# Nanobody variants against the thioesterase YigI

The target is the medium/long-chain acyl-CoA thioesterase YigI from Parvibaculaceae.

Target sequence: MSPAATPAHDASPLAPIDTEKLDGELRRVADAVLGQPFTRLLGTRITEISAGTLTLAIDNRQDLSQQNGFIHGGVIGYLADNACAAVAGTMRPEGALGAVTAEYKINILRPAVGHTAVSRATIIRAGRSQSVTEARVSCITGTEEKLVAVALATISYLYP

Starting nanobody, numbered sequentially along the chain: QWQLVESGGGLVQAGGSLRLSCTASGRTFRYYAMGWYRQTAGNEREWVAFIFGNGNTMYADSVKGRFTISRDNAKNTVYLQMNSLKPEDTAVYYCARVRFFSDEGSEADYWGQGTPVTVSS

Backbone model:
């Protein structure tokens, strides 16, 4: 499967998507992510979703910080994990009830410094039992974006 | 609710070309993967080509190098350019919104009514 390219935008790339314009599996994924109490606790939003791609964003604030003022590594891990699992749902096989992370690995590349953290996820390979997905987490300040982490995940679909 | 309408089928001699079009009535066309399938009498539909919202494409081995899928998101339209046609390409061609795709199979949640293509020897 080829790498996903950015869908066409009619709004700011950091603005939340309008979920009322979605149907099918994309709507189901968007509703599931946005309906998580943890999404609301952290202030996470979806800025992009299409078949095989999904981007999560979170605005930095003091209570997301670790002791040196960087965004906490747990928040970076959450953004990678959640985006990897959610993107698998955008191409969900029929009969699957949901998806769970079987495993993921994350490499932290840089301190997480910026005004907004984004996690850009894509499906690497879809299957009926599981999908392989990746996420690239960046921190953005103004127009400058720096890659802070990469993750690779195996997402297992659940069947009755 | 989406409706898909194909056009452009017909009769063509082997070695010739046809261009199929499919217009979608659904909102947010650009987010969804689209595809072409074909079906010969007595057989299951088989996928031919897919295109994702980002423009990435996939092709069945039997059509690689001869067929090109493309999309115009402003017109909610997906195309299949079919060159170097062979009698084996004779089928009813269907446009679909693709829900799932893998090397184990594919699924669609909306289908067009189909447009017949006949390639004569």
């Amino acid at each position: 499967m080829s790498p996903a390219a950015t869908p066409a935008h009619d709004a700011s790339p950091l603005a939340p998507i309008d979920t009322e314009k979605l149907d099918g599996e994309l709507r189901r994924v968007a509703d599931a992510v946005l309906g998580q109490p943890f999404t609301r606790l952290l202030g996470t939003r979806i800025t992009e979703i299409s078949a095989g791609t999904l981007t999560l964003a979170i605005d930095n604030r003091q209570d997301l910080s670790q002791q040196n003022g960087f965004i906490h590594g747990g928040v970076i891990g959450y953004l990678a994990d959640n985006a990897c699992a959610a993107v698998a749902g955008t191409m969900r096989p029929e009969g699957a009830l949901g998806a769970v992370t079987a495993e993921y690995k994350i490499n932290i590349l840089r301190p997480a410094v910026g005004h907004t953290a984004v996690s850009r996820a894509t499906i690497i390979r879809a299957g009926r039992s599981q999908s392989v997905t990746e996420a690239r987490v960046s921190c953005i300040t103004g127009t400058e974006e720096k890659l802070v982490a990469v993750a690779l995940a195996t997402i297992s679909y659940l069947y009755p | 609710q989406w409706q898909l309408v194909e056009s452009g089928g017909g009769l063509v001699q082997a070695g010739g070309s046809l261009r199929l079009s499919c217009t979608a009535s659904g909102r947010t066309f650009r987010y969804y993967a689209m595809g072409w399938y074909r079906q010969t009498a007595g057989n299951e539909r088989e996928w031919v080509a897919f295109i994702f919202g980002n423009g990435n494409t996939m092709y069945a081995d039997s059509v690689k190098g001869r067929f090109t899928i493309s999309r115009d998101n402003a017109k909610n339209t997906v195309y299949l350019q079919m060159n170097s046609l062979k009698p084996e390409d004779t089928a009813v061609y269907y446009c679909a919104r693709v829900r799932f795709f893998s090397d184990e199979g594919s699924e669609a949640d909306y289908w067009g009514q189909g447009t017949p293509v006949t390639v004569s020897s």

All structures and changes in binding described here are computed predictions, not measurements.

## F101P

Phe101, in the binder's CDR3, only grazes the target's Met91 and Ala126. With proline there, the variant ranks better than the start and becomes the parent. Pro101 packs against Met91, while binder Ser102 and Gly105 gain hydrogen bonds to the target's Ala126 backbone and Arg128, respectively. Proline restricts the backbone and may hold the loop in a suitable shape.

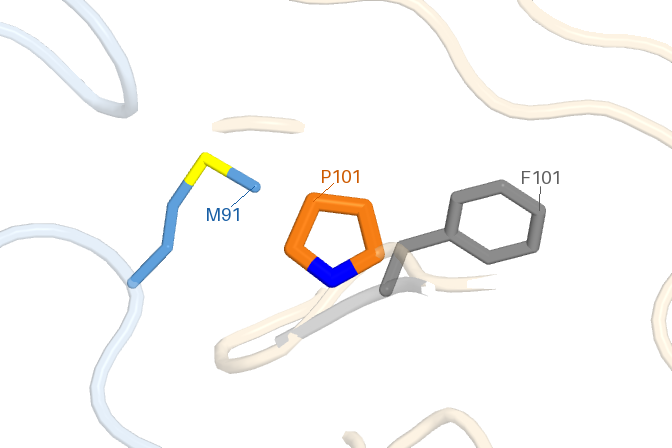
F101P beside target Met91, with the old side chain gray, the new one orange and the target blue. Here and below, any dashes link polar atoms that lie close in one sampled model; the text follows the consensus of the predictions, so the two can differ.

## F52E

The binder's Phe52, in CDR2, rests against target Met91. Glutamate is expected to reduce affinity greatly, and no reliable complex is modelled. A carboxylate is probably a poor partner for nonpolar methionine.

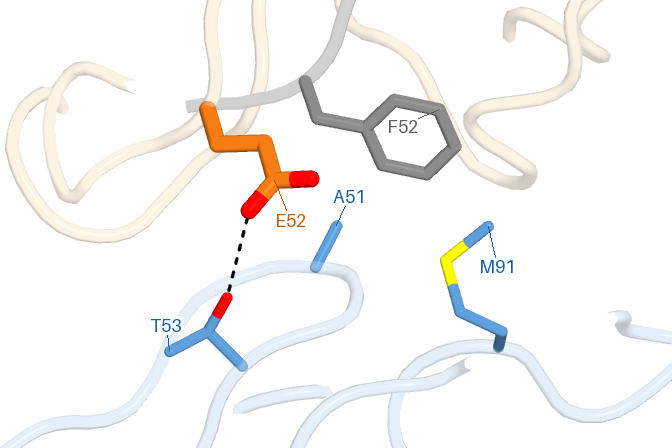
F52E with target Ala51, Thr53 and Met91.

## E107N

Glu107 of CDR3 lies against target Pro93 and Glu94, hydrogen-bonds to the Glu94 backbone and forms a salt bridge with Arg128. The asparagine variant is far inferior by the score, and its placement is uncertain. Pairing with Arg128 likely matters more than relieving repulsion from Glu94.

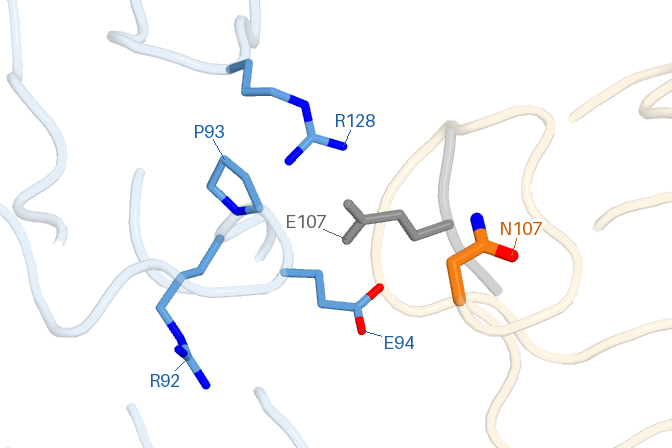
E107N with target Pro93, Glu94 and Arg128.

## Y31W and R99H

In CDR1, Tyr31 contacts target Leu22, Leu26 and Ser50 and shares a backbone hydrogen bond with Ala51. In CDR3, Arg99 touches target Glu25, pairs with Glu94 and bonds to the Arg92 backbone. The variant ranks far worse, with no dependable binding mode. Tryptophan may be too bulky, or histidine too short and weakly charged.

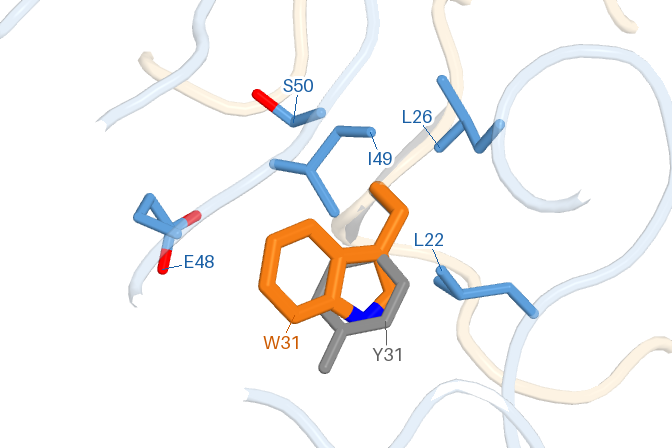
Y31W overlaid on the parent's pose, near target Leu22, Leu26 and Ser50.

## F52L, R99F and P101L

Binder Phe52 and Pro101 both touch target Met91, while binder Arg99 lies by the target's Glu25 and Glu94. A large reduction in affinity is expected. Leu101 still reaches Met91, but Leu52 has no lasting contact. Phe99 lies against both glutamates without arginine's salt bridge or hydrogen bond. Lost packing and lost polar bonds could both contribute.

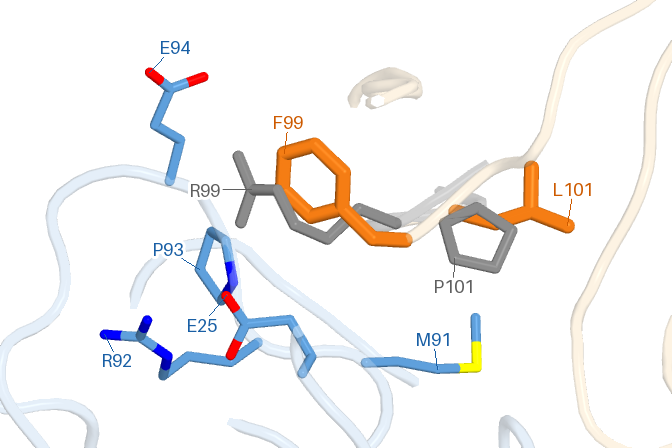
R99F and P101L with target Glu25, Met91 and Glu94.

## Y31V, N54S and R99Y

Binder Tyr31 sits against target Leu22, Leu26 and Ser50, Asn54 brushes target Thr53, and Arg99 pairs with target Glu94. This variant is superior by the score, and all three mutations pass into the parent.

Val31 gives up Leu22 but keeps Leu26, Ser50 and the backbone bond to target Ala51. Ser54 makes no stable contact, and Tyr99 lies along target Glu25 and hydrogen-bonds to Glu94. Binder Phe52 now reaches Ala51, perhaps because a smaller residue at 31 lets the loops settle closer, though this comparison cannot apportion credit.

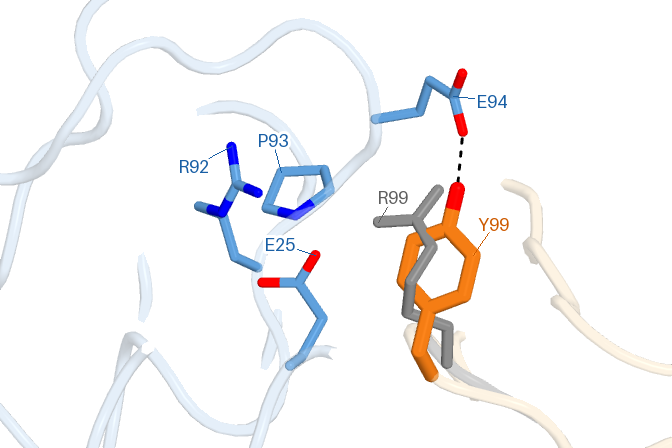
R99Y with target Glu25, Arg92 and Glu94.

## G105E and S106F

Gly105 and Ser106 of CDR3 make only glancing contact with target Arg128. Mutating both ranks far worse and leaves the complex poorly defined. Such light contacts do not explain the loss, though the loop may need small residues here.

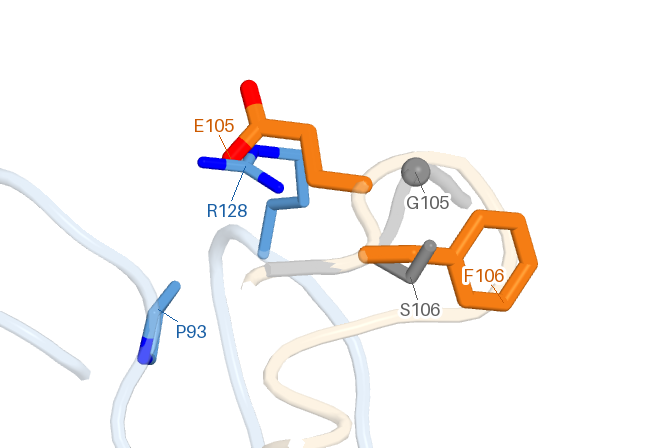
G105E and S106F on the parent's pose, near target Pro93 and Arg128.

## T28W and F100S

Binder Thr28 hydrogen-bonds to the backbone of target Lys21, and binder Phe100 spreads across the target's Met91, Arg92, Pro93, Gly127 and Arg128. The pair of mutations is expected to reduce affinity sharply. No convincing complex emerges. Serine probably cannot replace the ring's broad packing, and tryptophan lacks threonine's hydroxyl, so either could be responsible.

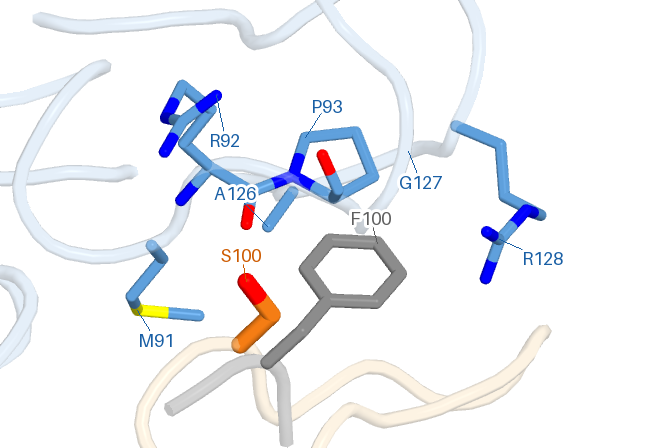
F100S on the parent's pose, among target Met91, Pro93, Gly127 and Arg128.

## V31W, A33M and D109S

Binder Val31 contacts target Leu26 and Ser50, whereas Ala33 and Asp109 merely skim the target's Ala51 and Gly24, respectively. By the score the variant is far inferior, and it cannot be placed reliably. Crowding by the enlarged CDR1 side chains is plausible, but D109S may also matter.

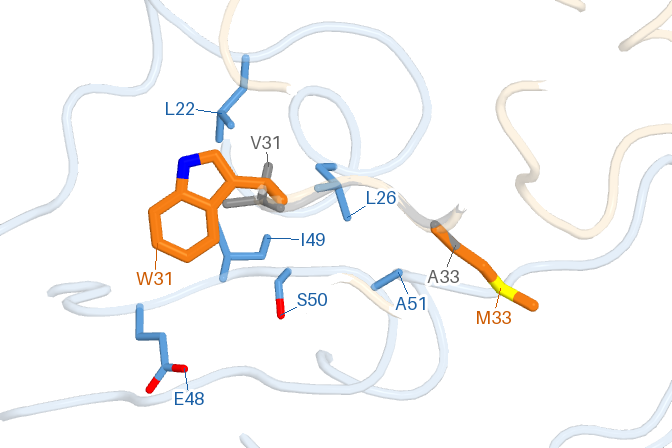
V31W and A33M on the parent's pose, near target Leu26, Ser50 and Ala51.

## T28E, R97Y and D103E

Binder Thr28 bonds to the target's Lys21 backbone, while Arg97 and Asp103 form salt bridges with target Asp23 and Arg125, respectively. The variant ranks far worse, and its contacts are unresolved. Among the possible causes, tyrosine cannot supply a positive charge to Asp23, and glutamate cannot donate a hydrogen bond as threonine can.

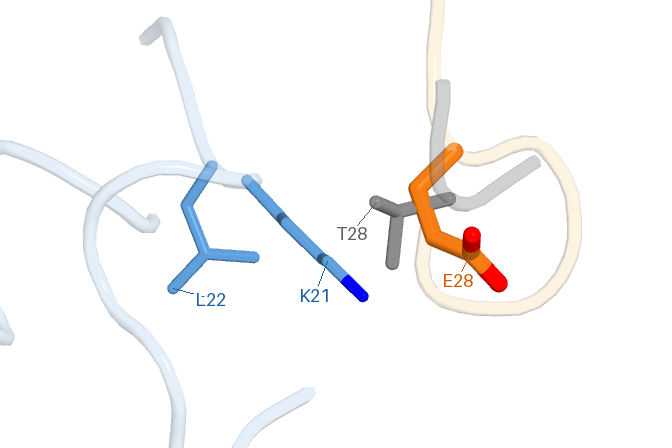
T28E on the parent's pose, beside target Lys21 and Leu22.

## Y32R, S102L and E107M

Binder Tyr32 hydrogen-bonds to the side chain and backbone of target Asp23 and touches Leu26. Binder Ser102 bonds to the target's Ala126 backbone, and Glu107 pairs with target Arg128. Expected affinity falls steeply, with no trustworthy structure. Each mutation removes a group used in a polar bond, so the damage may be shared.

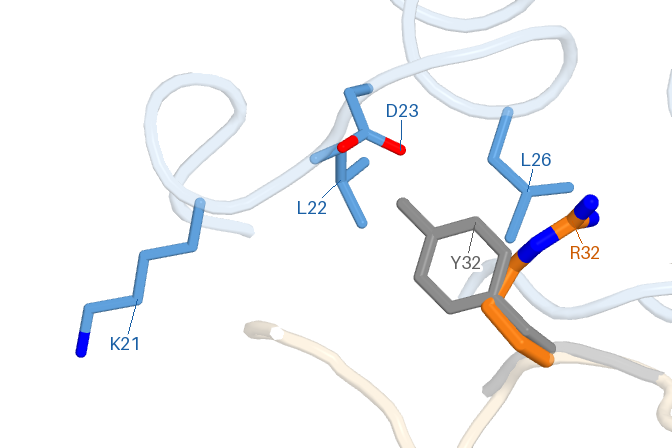
Y32R on the parent's pose, near target Asp23 and Leu26.

## S102R

Here binder Ser102, which bonds to the backbone of target Ala126, changes alone. The variant is far inferior by the score and finds no well-defined position. Arginine is probably too long for this close approach, and target Arg125 may repel it.

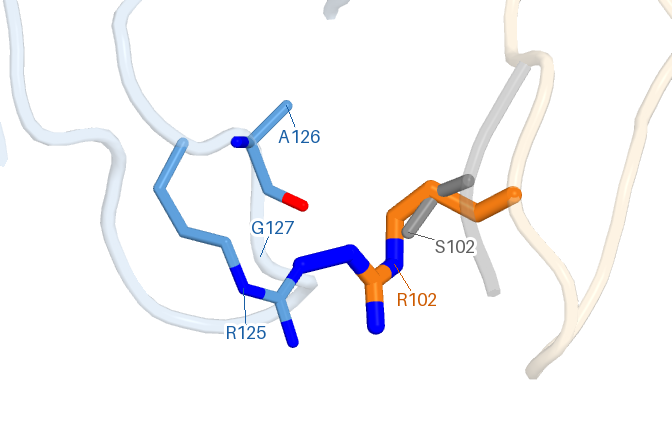
S102R with target Arg125, Ala126 and Gly127.

## F100Y, P101V and E107Y

Binder Phe100 spans the target's Met91–Pro93 and Gly127–Arg128 loops, Pro101 touches target Met91, and Glu107 pairs with target Arg128. The variant ranks worse. Tyr100 retains only the first loop, Val101 scarcely reaches Met91, and Tyr107 rests on target Glu94 without a salt bridge. Binder Ser102 also loses its hydrogen bond, and Glu104 its bridge to target Arg125, suggesting a general loosening of CDR3.

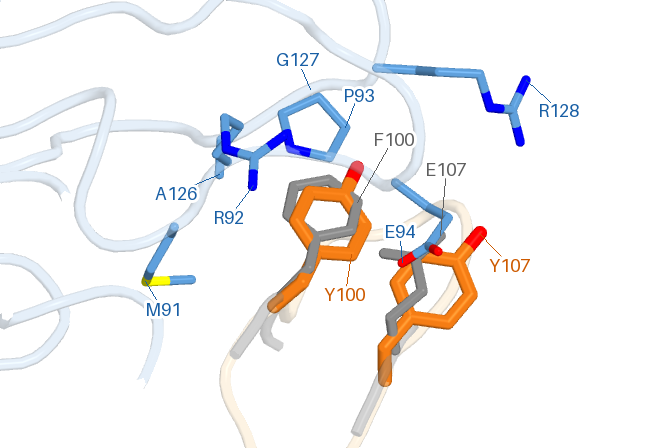
F100Y and E107Y with target Met91, Pro93, Glu94 and Arg128.

## F100L, P101K and S106G

Binder Phe100 and Pro101 together cover target Met91, and Ser106 sits at the edge of target Arg128. These mutations are expected to reduce affinity greatly, and the bound arrangement is unclear. Less packing surface, a charge beside methionine or a more flexible loop could each be the cause.

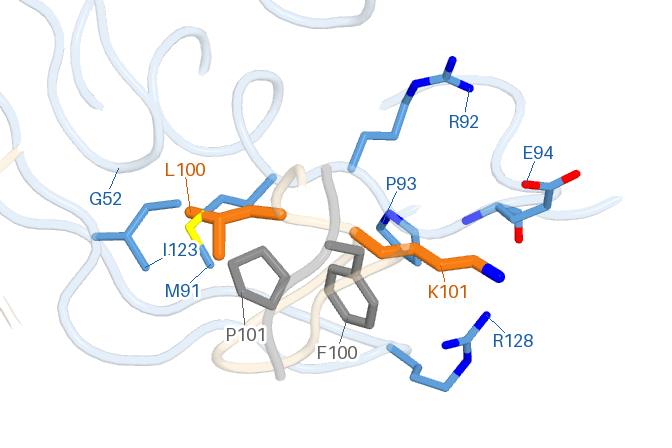
F100L and P101K on the parent's pose, near target Met91, Pro93 and Arg128.

## S54N and Y99R

Binder Ser54 has no persistent partner, while Tyr99 contacts target Glu25 and Glu94. Restoring the starting residues is expected to enhance affinity, and this variant becomes the parent.

Asn54 only brushes target Thr53. Arg99 forms a salt bridge with Glu25 and bonds to the backbone of target Arg92, despite their like charges. These bonds may explain the gain, although the two mutations are not separated. The new parent differs from the F101P variant only by Y31V and ranks above it, so valine is favorable in its own right.

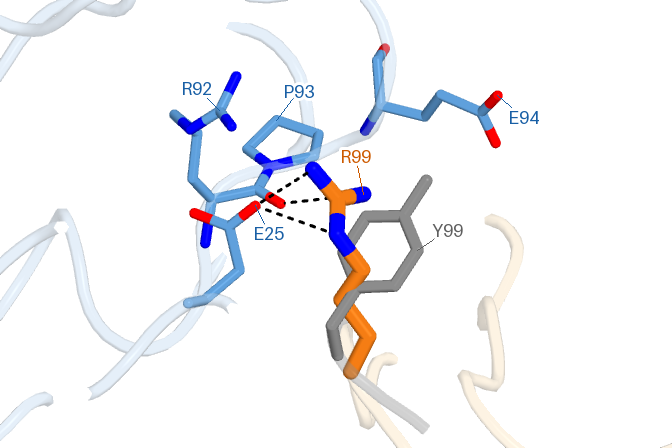
Y99R with target Glu25, Arg92 and Glu94.

## V31P, R99G and P101A

Binder Val31 now touches target Leu26, Ile49 and Ser50 and keeps its backbone bond to Ala51. Binder Arg99 pairs with target Glu25, and Pro101 meets target Met91. The variant ranks far worse and yields no credible complex. Proline removes the backbone NH at 31, while glycine and alanine may strip CDR3 of contacts and rigidity.

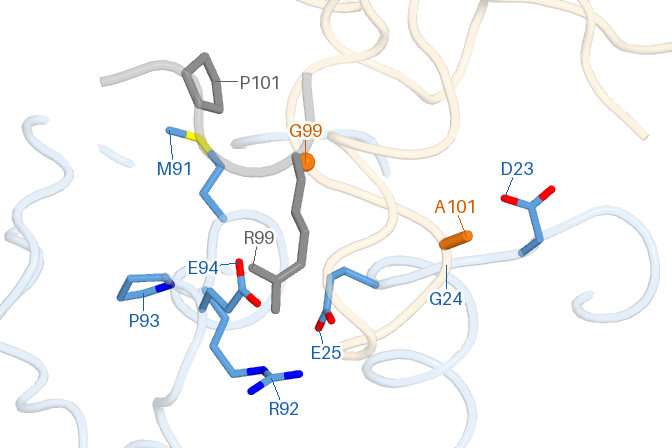
R99G and P101A on the parent's pose, near target Glu25, Met91 and Arg92.

## V31L and Y32F

Binder Val31 and Tyr32 both touch target Leu26, and Tyr32 also hydrogen-bonds to target Asp23. The variant is far inferior by the score. Both new residues still meet Leu26, but Leu31 misses target Ile49, and Phe32, lacking a hydroxyl, loses the Asp23 bonds. Binder Arg27 and Thr28 also release the backbone of target Glu20 and Lys21. The hydroxyl may anchor CDR1, though leucine could share the blame.

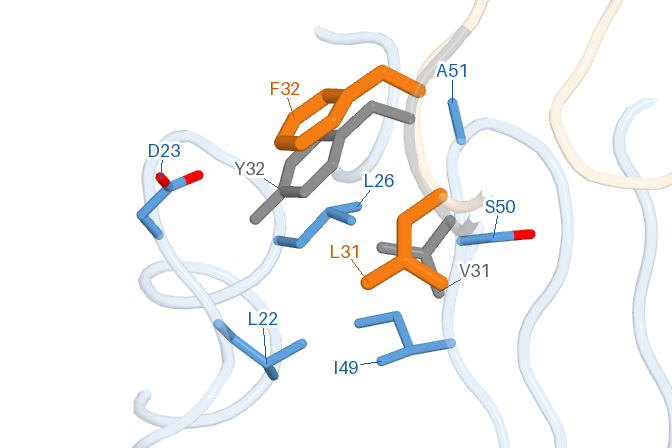
V31L and Y32F with target Asp23, Leu26, Ile49 and Ser50.

## The final design: Y31V and F101P

The best design overall comes from the S54N and Y99R step. It differs from the start only by Y31V and F101P, and ranks far better.

Final sequence: QWQLVESGGGLVQAGGSLRLSCTASGRTFRVYAMGWYRQTAGNEREWVAFIFGNGNTMYADSVKGRFTISRDNAKNTVYLQMNSLKPEDTAVYYCARVRFPSDEGSEADYWGQGTPVTVSS

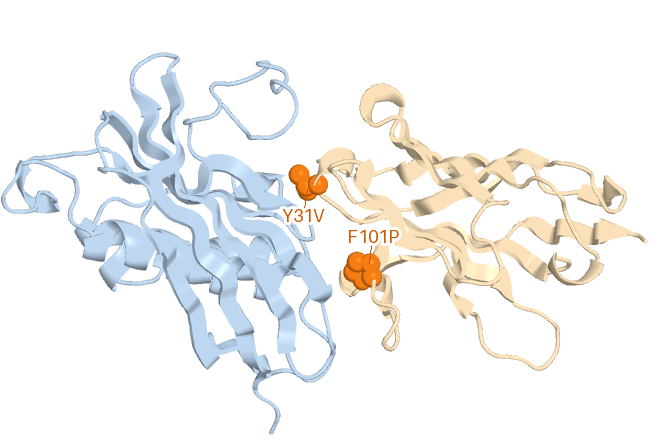
The final complex, with the target pale blue, the binder pale orange and side chains that differ from the start as orange spheres.

## What YigI wants from a binder

In CDR1, the predictions favor a compact valine at 31 against target Leu26, Ile49 and Ser50, with the hydroxyl-bearing Thr28 and Tyr32 bonding to target Lys21 and Asp23. Around target Met91 they favor nonpolar packing from binder Phe52, Phe100 and a rigid Pro101, followed by a small, polar Ser102.

The preferred CDR3 also matches the target's charges. Binder Arg97 and Arg99 face target Asp23 and Glu25, binder Asp103 and Glu104 face target Arg125, and binder Glu107 faces target Arg128.

Single mutations argue against glutamate at binder position 52, arginine at 102 and a neutral amide at 107. Less directly, combined mutations argue against tryptophan at 31, replacing Tyr32 or Phe100, and bulky residues at 105 and 106.